# Editing a minibinder against a GNAT family acetyltransferase

The starting design was a helical minibinder of 92 residues, set against a GNAT family N-acetyltransferase from Actinomycetes, or possibly one domain of it. Nothing here was measured: structures and binding effects alike are computational predictions.

Target sequence: MDIDRVAELRRWEEAGAVWRVVGRTATSVTISLLSCDGGEQVGLFTSADPRVLDFLGDRVTSEE

Starting design: MSRRERFEEKFRELAEDPEFREIAEEMFNIAEELFERGEETEDERYEVLFTALFLMIDLLFKIRRSKGEQRELLYRVLENNWEEFLEEFREN

Folding the sequences together gives this model.
């Protein structure tokens, strides 16, 4: 099974939940997936997938 | 508190509500299976599935405190995500 992190990030946005970039290098990002109210981290992943980098652009949070 | 314990706490609260009890019980049974499979294989896929399940239980809390048109919109979001989740879960 291929892990589609863009789909995961879209799921978070569609639900009105929060994601935040908690780390970034030139080629990778580390993203915290938070609960709907933003109070708890429910997931965390690091990705070098260019599709994830393109999805994020310069954003550091879904709340922007 | 661990993420599993946080999930179980939320499940227990939702299971007290007759409107959400059936779906909450189903989510809990699946979470138990995901934990078992994750321990056996250490496959990142089970982390993604559990994280998605956690989001859906949070959506149920949001639905519970919502009314009218917003509540209907959230139910549609939940239903679409639940259908996609079950399809992916059954493939694993």
């Amino acid at each position: 099974m291929d892990i589609d992190r863009v789909a995961e990030l879209r799921r978070w946005e569609e639900a009105g939940a929060v994601w935040r970039v908690v780390g970034r290098t030139a080629t990778s990002v580390t993203i915290s997936l938070l609960s709907c109210d933003g109070g708890e981290q429910v997931g965390l992943f690091t990705s070098a997938d260019p599709r994830v980098l393109d999805f994020l652009g310069d954003r550091v949070t879904s709340e922007e | 508190m661990s993420r599993r314990e946080r999930f179980e706490e939320k499940f227990r609260e939702l299971a007290e509500d007759p409107e959400f009890r059936e779906i909450a019980e189903e989510m809990f049974n699946i979470a138990e299976e995901l934990f078992e499979r994750g321990e056996e294989t250490e496959d990142e896929r089970y982390e993604v599935l559990f994280t998605a399940l956690f989001l859906m239980i949070d959506l149920l809390f949001k639905i519970r405190r919502s009314k009218g048109e917003q509540r209907e919109l959230l139910y549609r979001v939940l239903e679409n995500n639940w259908e996609e989740f079950l399809e992916e879960f059954r493939e694993n």

The binder's third helix made most of the contacts. Its Thr51, Ala52, Phe54, Leu55 and Leu59 covered a target surface formed by Arg11, Trp12 and Ala15 on a helix and Val42 on a strand. Earlier in the third helix, Glu44, Arg45 and Val48 met the target's N-terminal stretch. On the flanks, the binder's first helix reached target Glu40 and Val42, and its fourth rested against target Glu14.

Mutant 1. With lysine in place of binder Val77, the design was predicted to bind more strongly than the start. The valine, on the fourth helix, had simply leaned against target Glu14, whereas the lysine hydrogen bonded to that residue's backbone. A long, positive side chain plausibly suited this spot near the end of a target helix, where carbonyls are often exposed. The edit was carried forward.

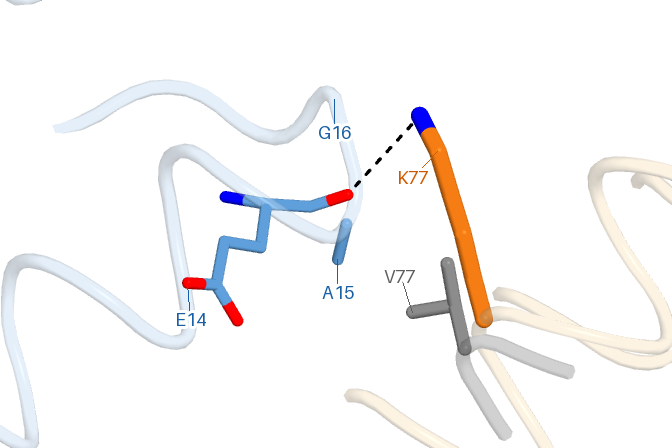
Lysine in place of binder Val77 near target Glu14, Ala15 and Gly16, with the old side chain gray, the new one orange and target residues blue. Dashes in these pictures mark polar contacts in a single prediction; the text goes by what most predictions agree on, which may be fewer bonds.

Mutant 2. For lysine in place of binder Arg3, the computed verdict on binding was neutral. From the first helix, either residue lay against target Val42 and hydrogen bonded to its backbone, so the two seemed interchangeable. Elsewhere, binder Glu84 came close to the similarly charged target Glu14. The edit was not kept.

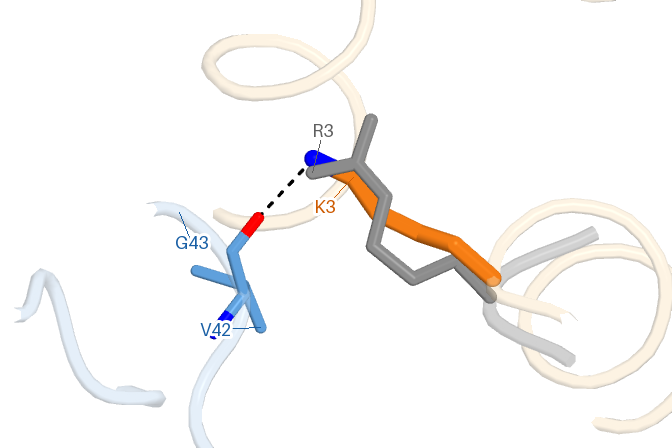
Lysine in place of binder Arg3, beside target Val42 and Gly43.

Mutant 3. With arginine in place of binder Glu47, predicted binding stayed put. Neither side chain at this third-helix position held a lasting contact with the target, which may be why reversing the charge mattered so little. A few contacts shifted elsewhere to no net benefit, and Glu47 remained.

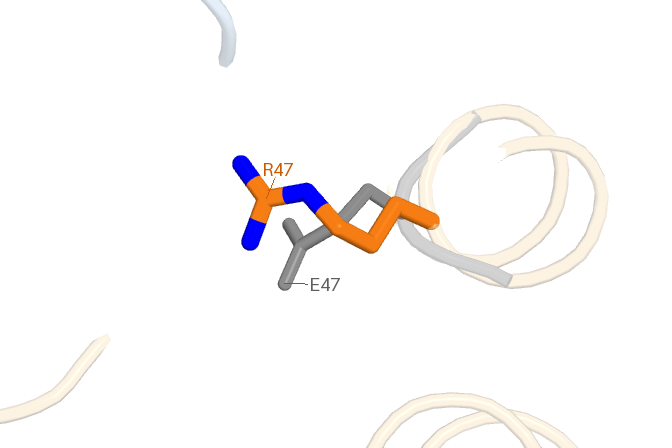
Arginine in place of binder Glu47, with no target residue near enough to draw.

Mutant 4. A binder with isoleucine in place of Thr51, lysine in place of Arg65 and glutamine in place of Lys77 was predicted to bind far less strongly than the best design so far. Previously, Thr51 had nestled against target Trp12 and Val42, Arg65 had grazed target Asp37, and Lys77 had bonded to the backbone of target Glu14. The mutant could not be placed reliably on the target, so its contacts were unknown. Crowding at position 51 or loss of the lysine's bond might have contributed, but no edit could be singled out. All were dropped.

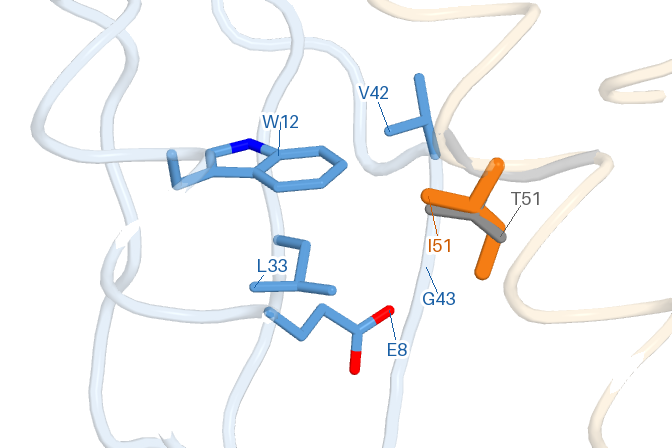
Isoleucine in place of binder Thr51, laid onto the earlier design's pose near target Glu8, Trp12, Leu33 and Val42.

Mutant 5. For tyrosine in place of Phe11, methionine in place of Leu59 and asparagine in place of Lys77 in the binder, the predicted verdict was unfavorable. Position 11 had no stable target contact either way, and methionine sat against target Ala15 as leucine had. The shorter asparagine only brushed target Glu14, giving up the backbone hydrogen bond. That loss was a plausible cause, though not isolated: binder Arg3 and Arg45 also lost their packing against target Val42 and Ile3, respectively. None of the edits was kept.

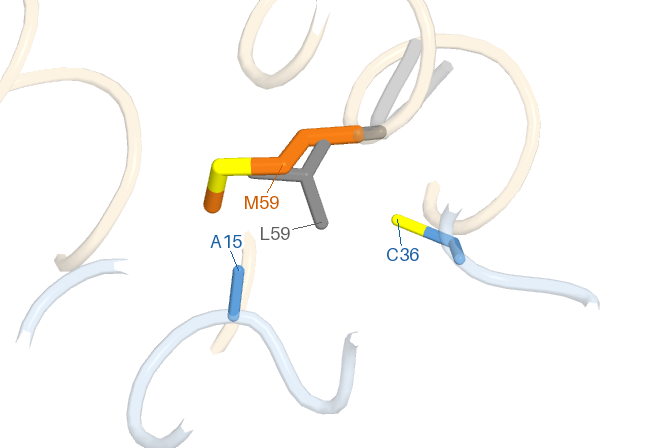
Methionine in place of binder Leu59, beside target Ala15 and Cys36.

Mutant 6. With tyrosine in place of Phe11, phenylalanine in place of Arg45 and phenylalanine in place of Asn81 in the binder, predicted binding went up. Asn81, on the fourth helix, had scarcely reached target Arg11, but the new ring lay across target Arg11, Glu14 and Ala15. Even charged residues have nonpolar stems that a ring can cover. Position 45 traded packing against target Ile3 for target Met1, while Tyr11 made no lasting contact. The broader coverage by Phe81 was a likely contributor, but the edits came together and shared the credit. All three joined Lys77 in the best design so far.

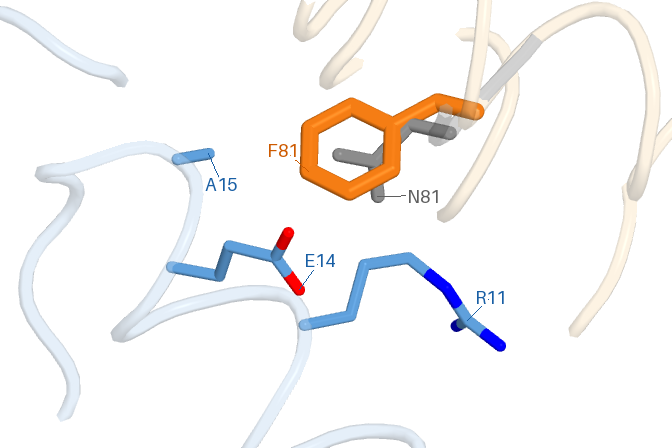
Phenylalanine in place of binder Asn81, beside target Arg11, Glu14 and Ala15.

Mutant 7. The mutant with isoleucine in place of binder Glu88 was predicted to bind far less strongly than the best design so far. The glutamate, late in the fourth helix, had no regular partner on the target, and the isoleucine merely grazed target Thr46. These contacts did not explain so large a drop. Glu88 stayed.

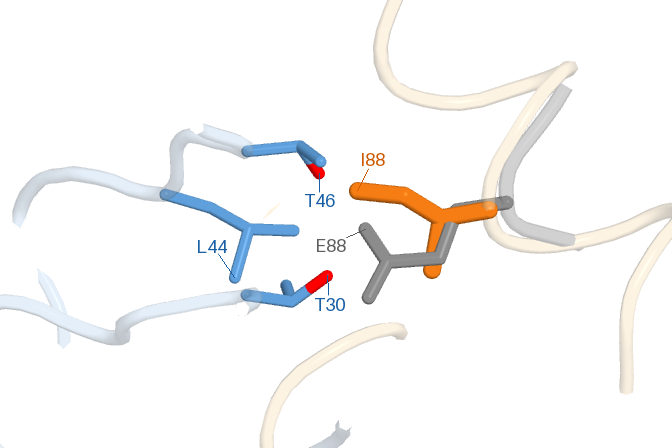
Isoleucine in place of binder Glu88 near target Thr30, Leu44 and Thr46, with the old binder laid onto the new pose.

Mutant 8. For histidine in place of binder Lys62, the modelled effect on binding was neutral. This third-helix lysine had hydrogen bonded to the backbone of target Ala15 in the starting design, but by now it only skimmed target Ala15, Gly16 and Cys36. Histidine kept a faint touch on Cys36, so there was apparently little to lose. The edit was set aside.

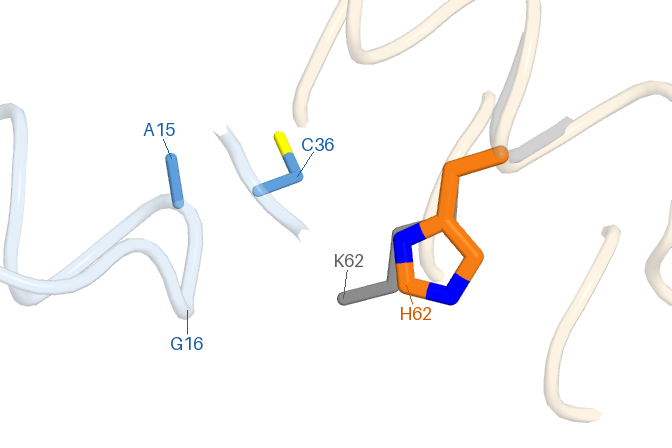
Histidine in place of binder Lys62, near target Ala15, Gly16 and Cys36.

Mutant 9. With isoleucine in place of binder Leu55, predicted binding fell sharply. From the middle of the third helix, leucine had fitted against target Arg11, Trp12 and Ala15. Isoleucine kept the latter two but exchanged Arg11 for target Ala17, and binder Leu59 lost its packing against target Cys36. Because these isomers differ in where they branch, the result suggested that this site needed a particular shape as well as a greasy surface. Leu55 was retained.

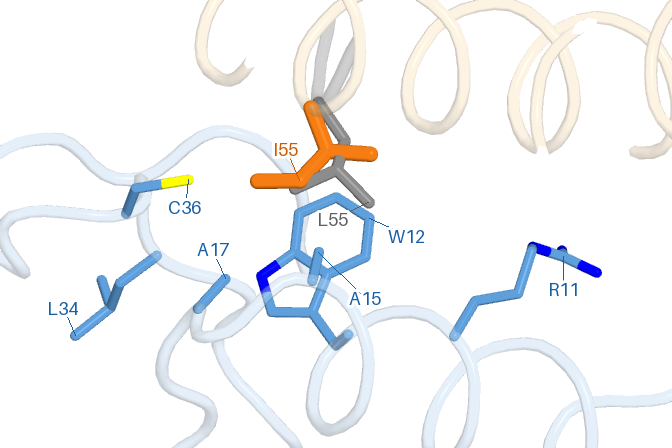
Isoleucine in place of binder Leu55, among target Arg11, Trp12, Ala15, Ala17 and Cys36.

Mutant 10. With lysine in place of binder Asn80, the mutant was expected to bind about as strongly as the best design so far. The asparagine, on the fourth helix, had made no consistent contact, while the lysine formed a salt bridge with target Glu14. Surface charge pairs often barely repay the cost of shedding water, which may have applied here. The edit was not kept.

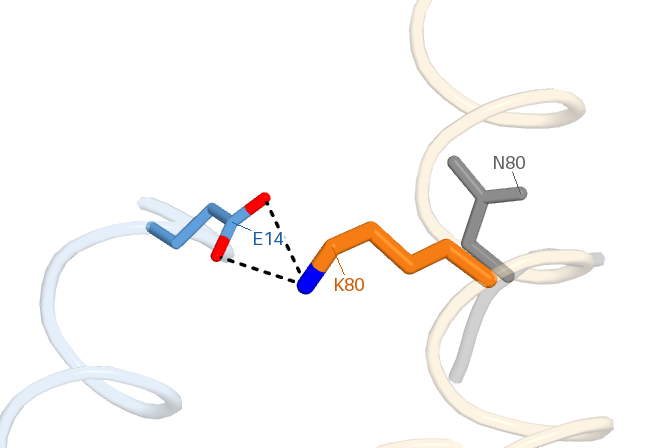
Lysine in place of binder Asn80, beside target Glu14.

Mutant 11. For arginine in place of binder Lys10, the predicted verdict was neutral. Both reached from the first helix to form a salt bridge with target Glu40, so either positive side chain appeared to serve. Lys10 remained.

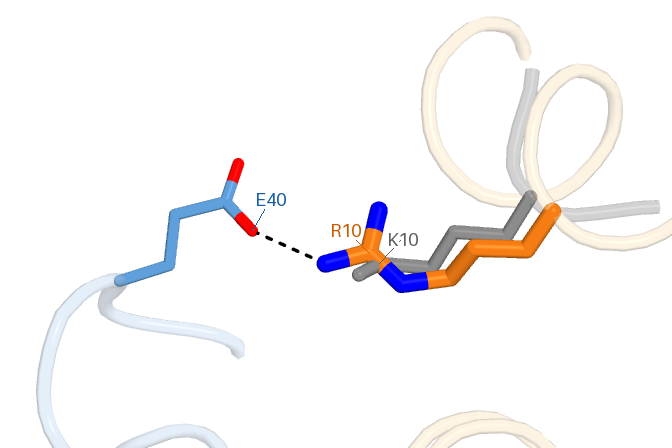
Arginine in place of binder Lys10, beside target Glu40.

Mutant 12. With serine in place of binder Thr51, computed binding held roughly steady. Threonine had rested against target Trp12, whereas serine, a methyl group smaller, only brushed target Glu8, Trp12, Val42 and Gly43. Binder Val48 also lost its packing against target Ile3. The interface seemed to tolerate this looser fit but gained nothing, so Thr51 stayed.

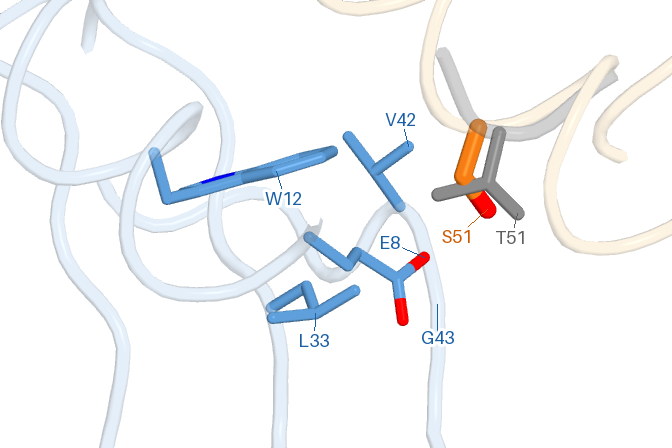
Serine in place of binder Thr51, near target Glu8, Trp12, Val42 and Gly43.

Mutant 13. A binder with arginine in place of Lys10, serine in place of Asp43 and lysine in place of Asn80 was predicted to bind about as strongly as the best design so far. Arg10 preserved the salt bridge to target Glu40, and Lys80 again added one to target Glu14. Loop position 43 held no lasting contact before or after, though binder Phe45 gained packing against target Ile3. Two individually neutral edits thus stayed neutral alongside a third, and none was adopted.

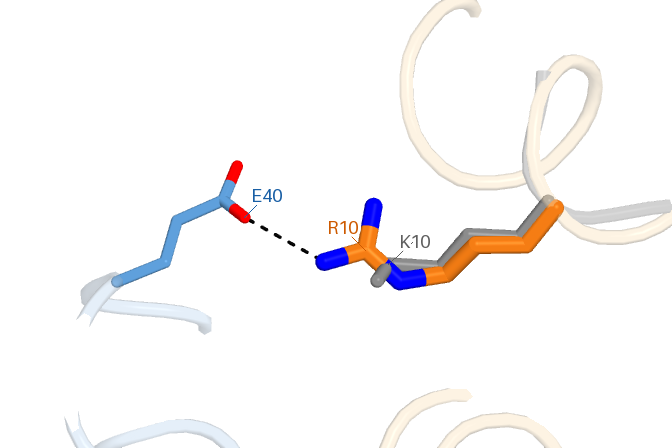
Arginine in place of binder Lys10 in the combined mutant, beside target Glu40.

Mutant 14. For tyrosine in place of binder Phe89, the computed verdict was neutral. Neither ring at this fourth-helix position steadily engaged the target. The salt bridge between binder Lys10 and target Glu40 disappeared without evident cost, hinting that it contributed little. Phe89 was retained.

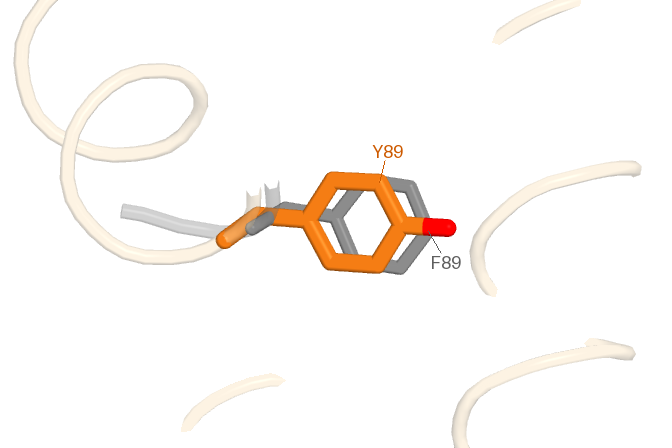
Tyrosine in place of binder Phe89, with no target residue near enough to draw.

Mutant 15. With lysine in place of binder Arg3, now on the updated design, predicted binding again stayed put. Lysine kept the hydrogen bond to the backbone of target Val42 and added packing there. Meanwhile, binder Lys10 lost its bridge to target Glu40, and binder Leu59 its packing against target Cys36. These changes may have been minor or offsetting, and the edit was left behind.

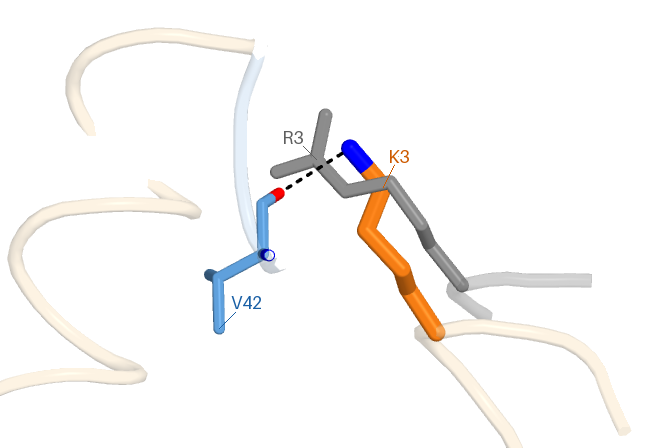
Lysine in place of binder Arg3, beside target Val42.

Mutant 16. A binder with serine in place of Ala52, isoleucine in place of Leu55 and histidine in place of Lys62 was predicted to bind far less strongly than the best design so far. Ala52 had grazed target Arg11, and serine grazed target Trp12 as well. His62 kept only a light touch on target Cys36. Ile55 gave up packing against target Arg11 and Ala15, lying against target Trp12, Ala17, Ser35 and Cys36. New hydrogen bonds from binder Asp43 and Asp58 to the target backbone at Met1 and Cys36 did not compensate. Since Ile55 alone had been very costly and His62 alone neutral, the isoleucine was the likeliest cause, although Ser52 was never tested separately. All three were dropped.

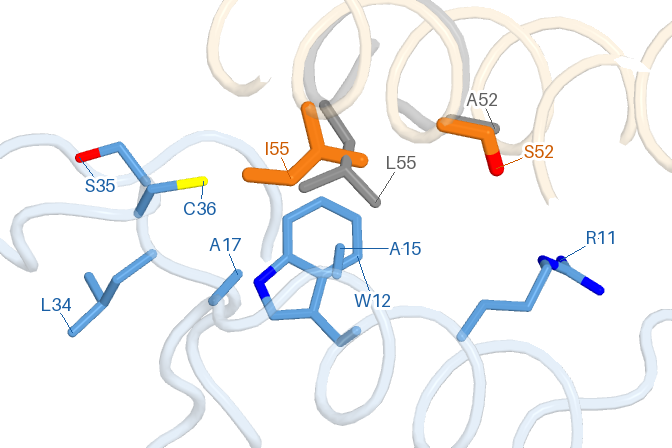
Isoleucine in place of binder Leu55 and serine in place of binder Ala52, near target Arg11, Trp12, Ala15, Ala17, Ser35 and Cys36.

The best design overall was mutant 6, which differed from the start by Tyr11, Phe45, Lys77 and Phe81. It was predicted to bind far better than the starting design, and its interface was modelled with confidence.

Final design: MSRRERFEEKYRELAEDPEFREIAEEMFNIAEELFERGEETEDEFYEVLFTALFLMIDLLFKIRRSKGEQRELLYRKLENFWEEFLEEFREN

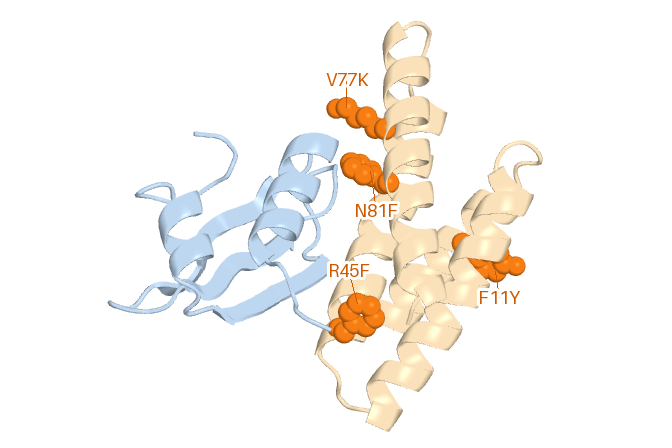
The whole final complex, with the target pale blue, the binder pale orange and side chains that differ from the start as orange spheres.

For this target, the predictions favored a closely fitted, largely nonpolar core. Binder Leu55 sat against target Arg11, Trp12 and Ala15, supported by Thr51 on target Trp12, Phe54 on target Val42 and Leu59 on target Ala15 and Cys36. They also favored lysine at binder position 77, reaching the backbone of target Glu14. Phenylalanines at 45 and 81, tested only together and with Tyr11, covered target Met1 and the target helix.

At the rim, binder Glu44 paired with target Arg5, and binder Arg6 and Lys10 with target Glu40. Lysine or arginine served at binder positions 3 and 10, and an extra salt bridge from position 80 brought no predicted gain. The clearest edits to avoid were isoleucine at 55 and, for unexplained reasons, at 88. Isoleucine at 51 and amide side chains at 77 appeared only in losing combinations, so the predictions more tentatively favored keeping position 51 small and position 77 long and positive.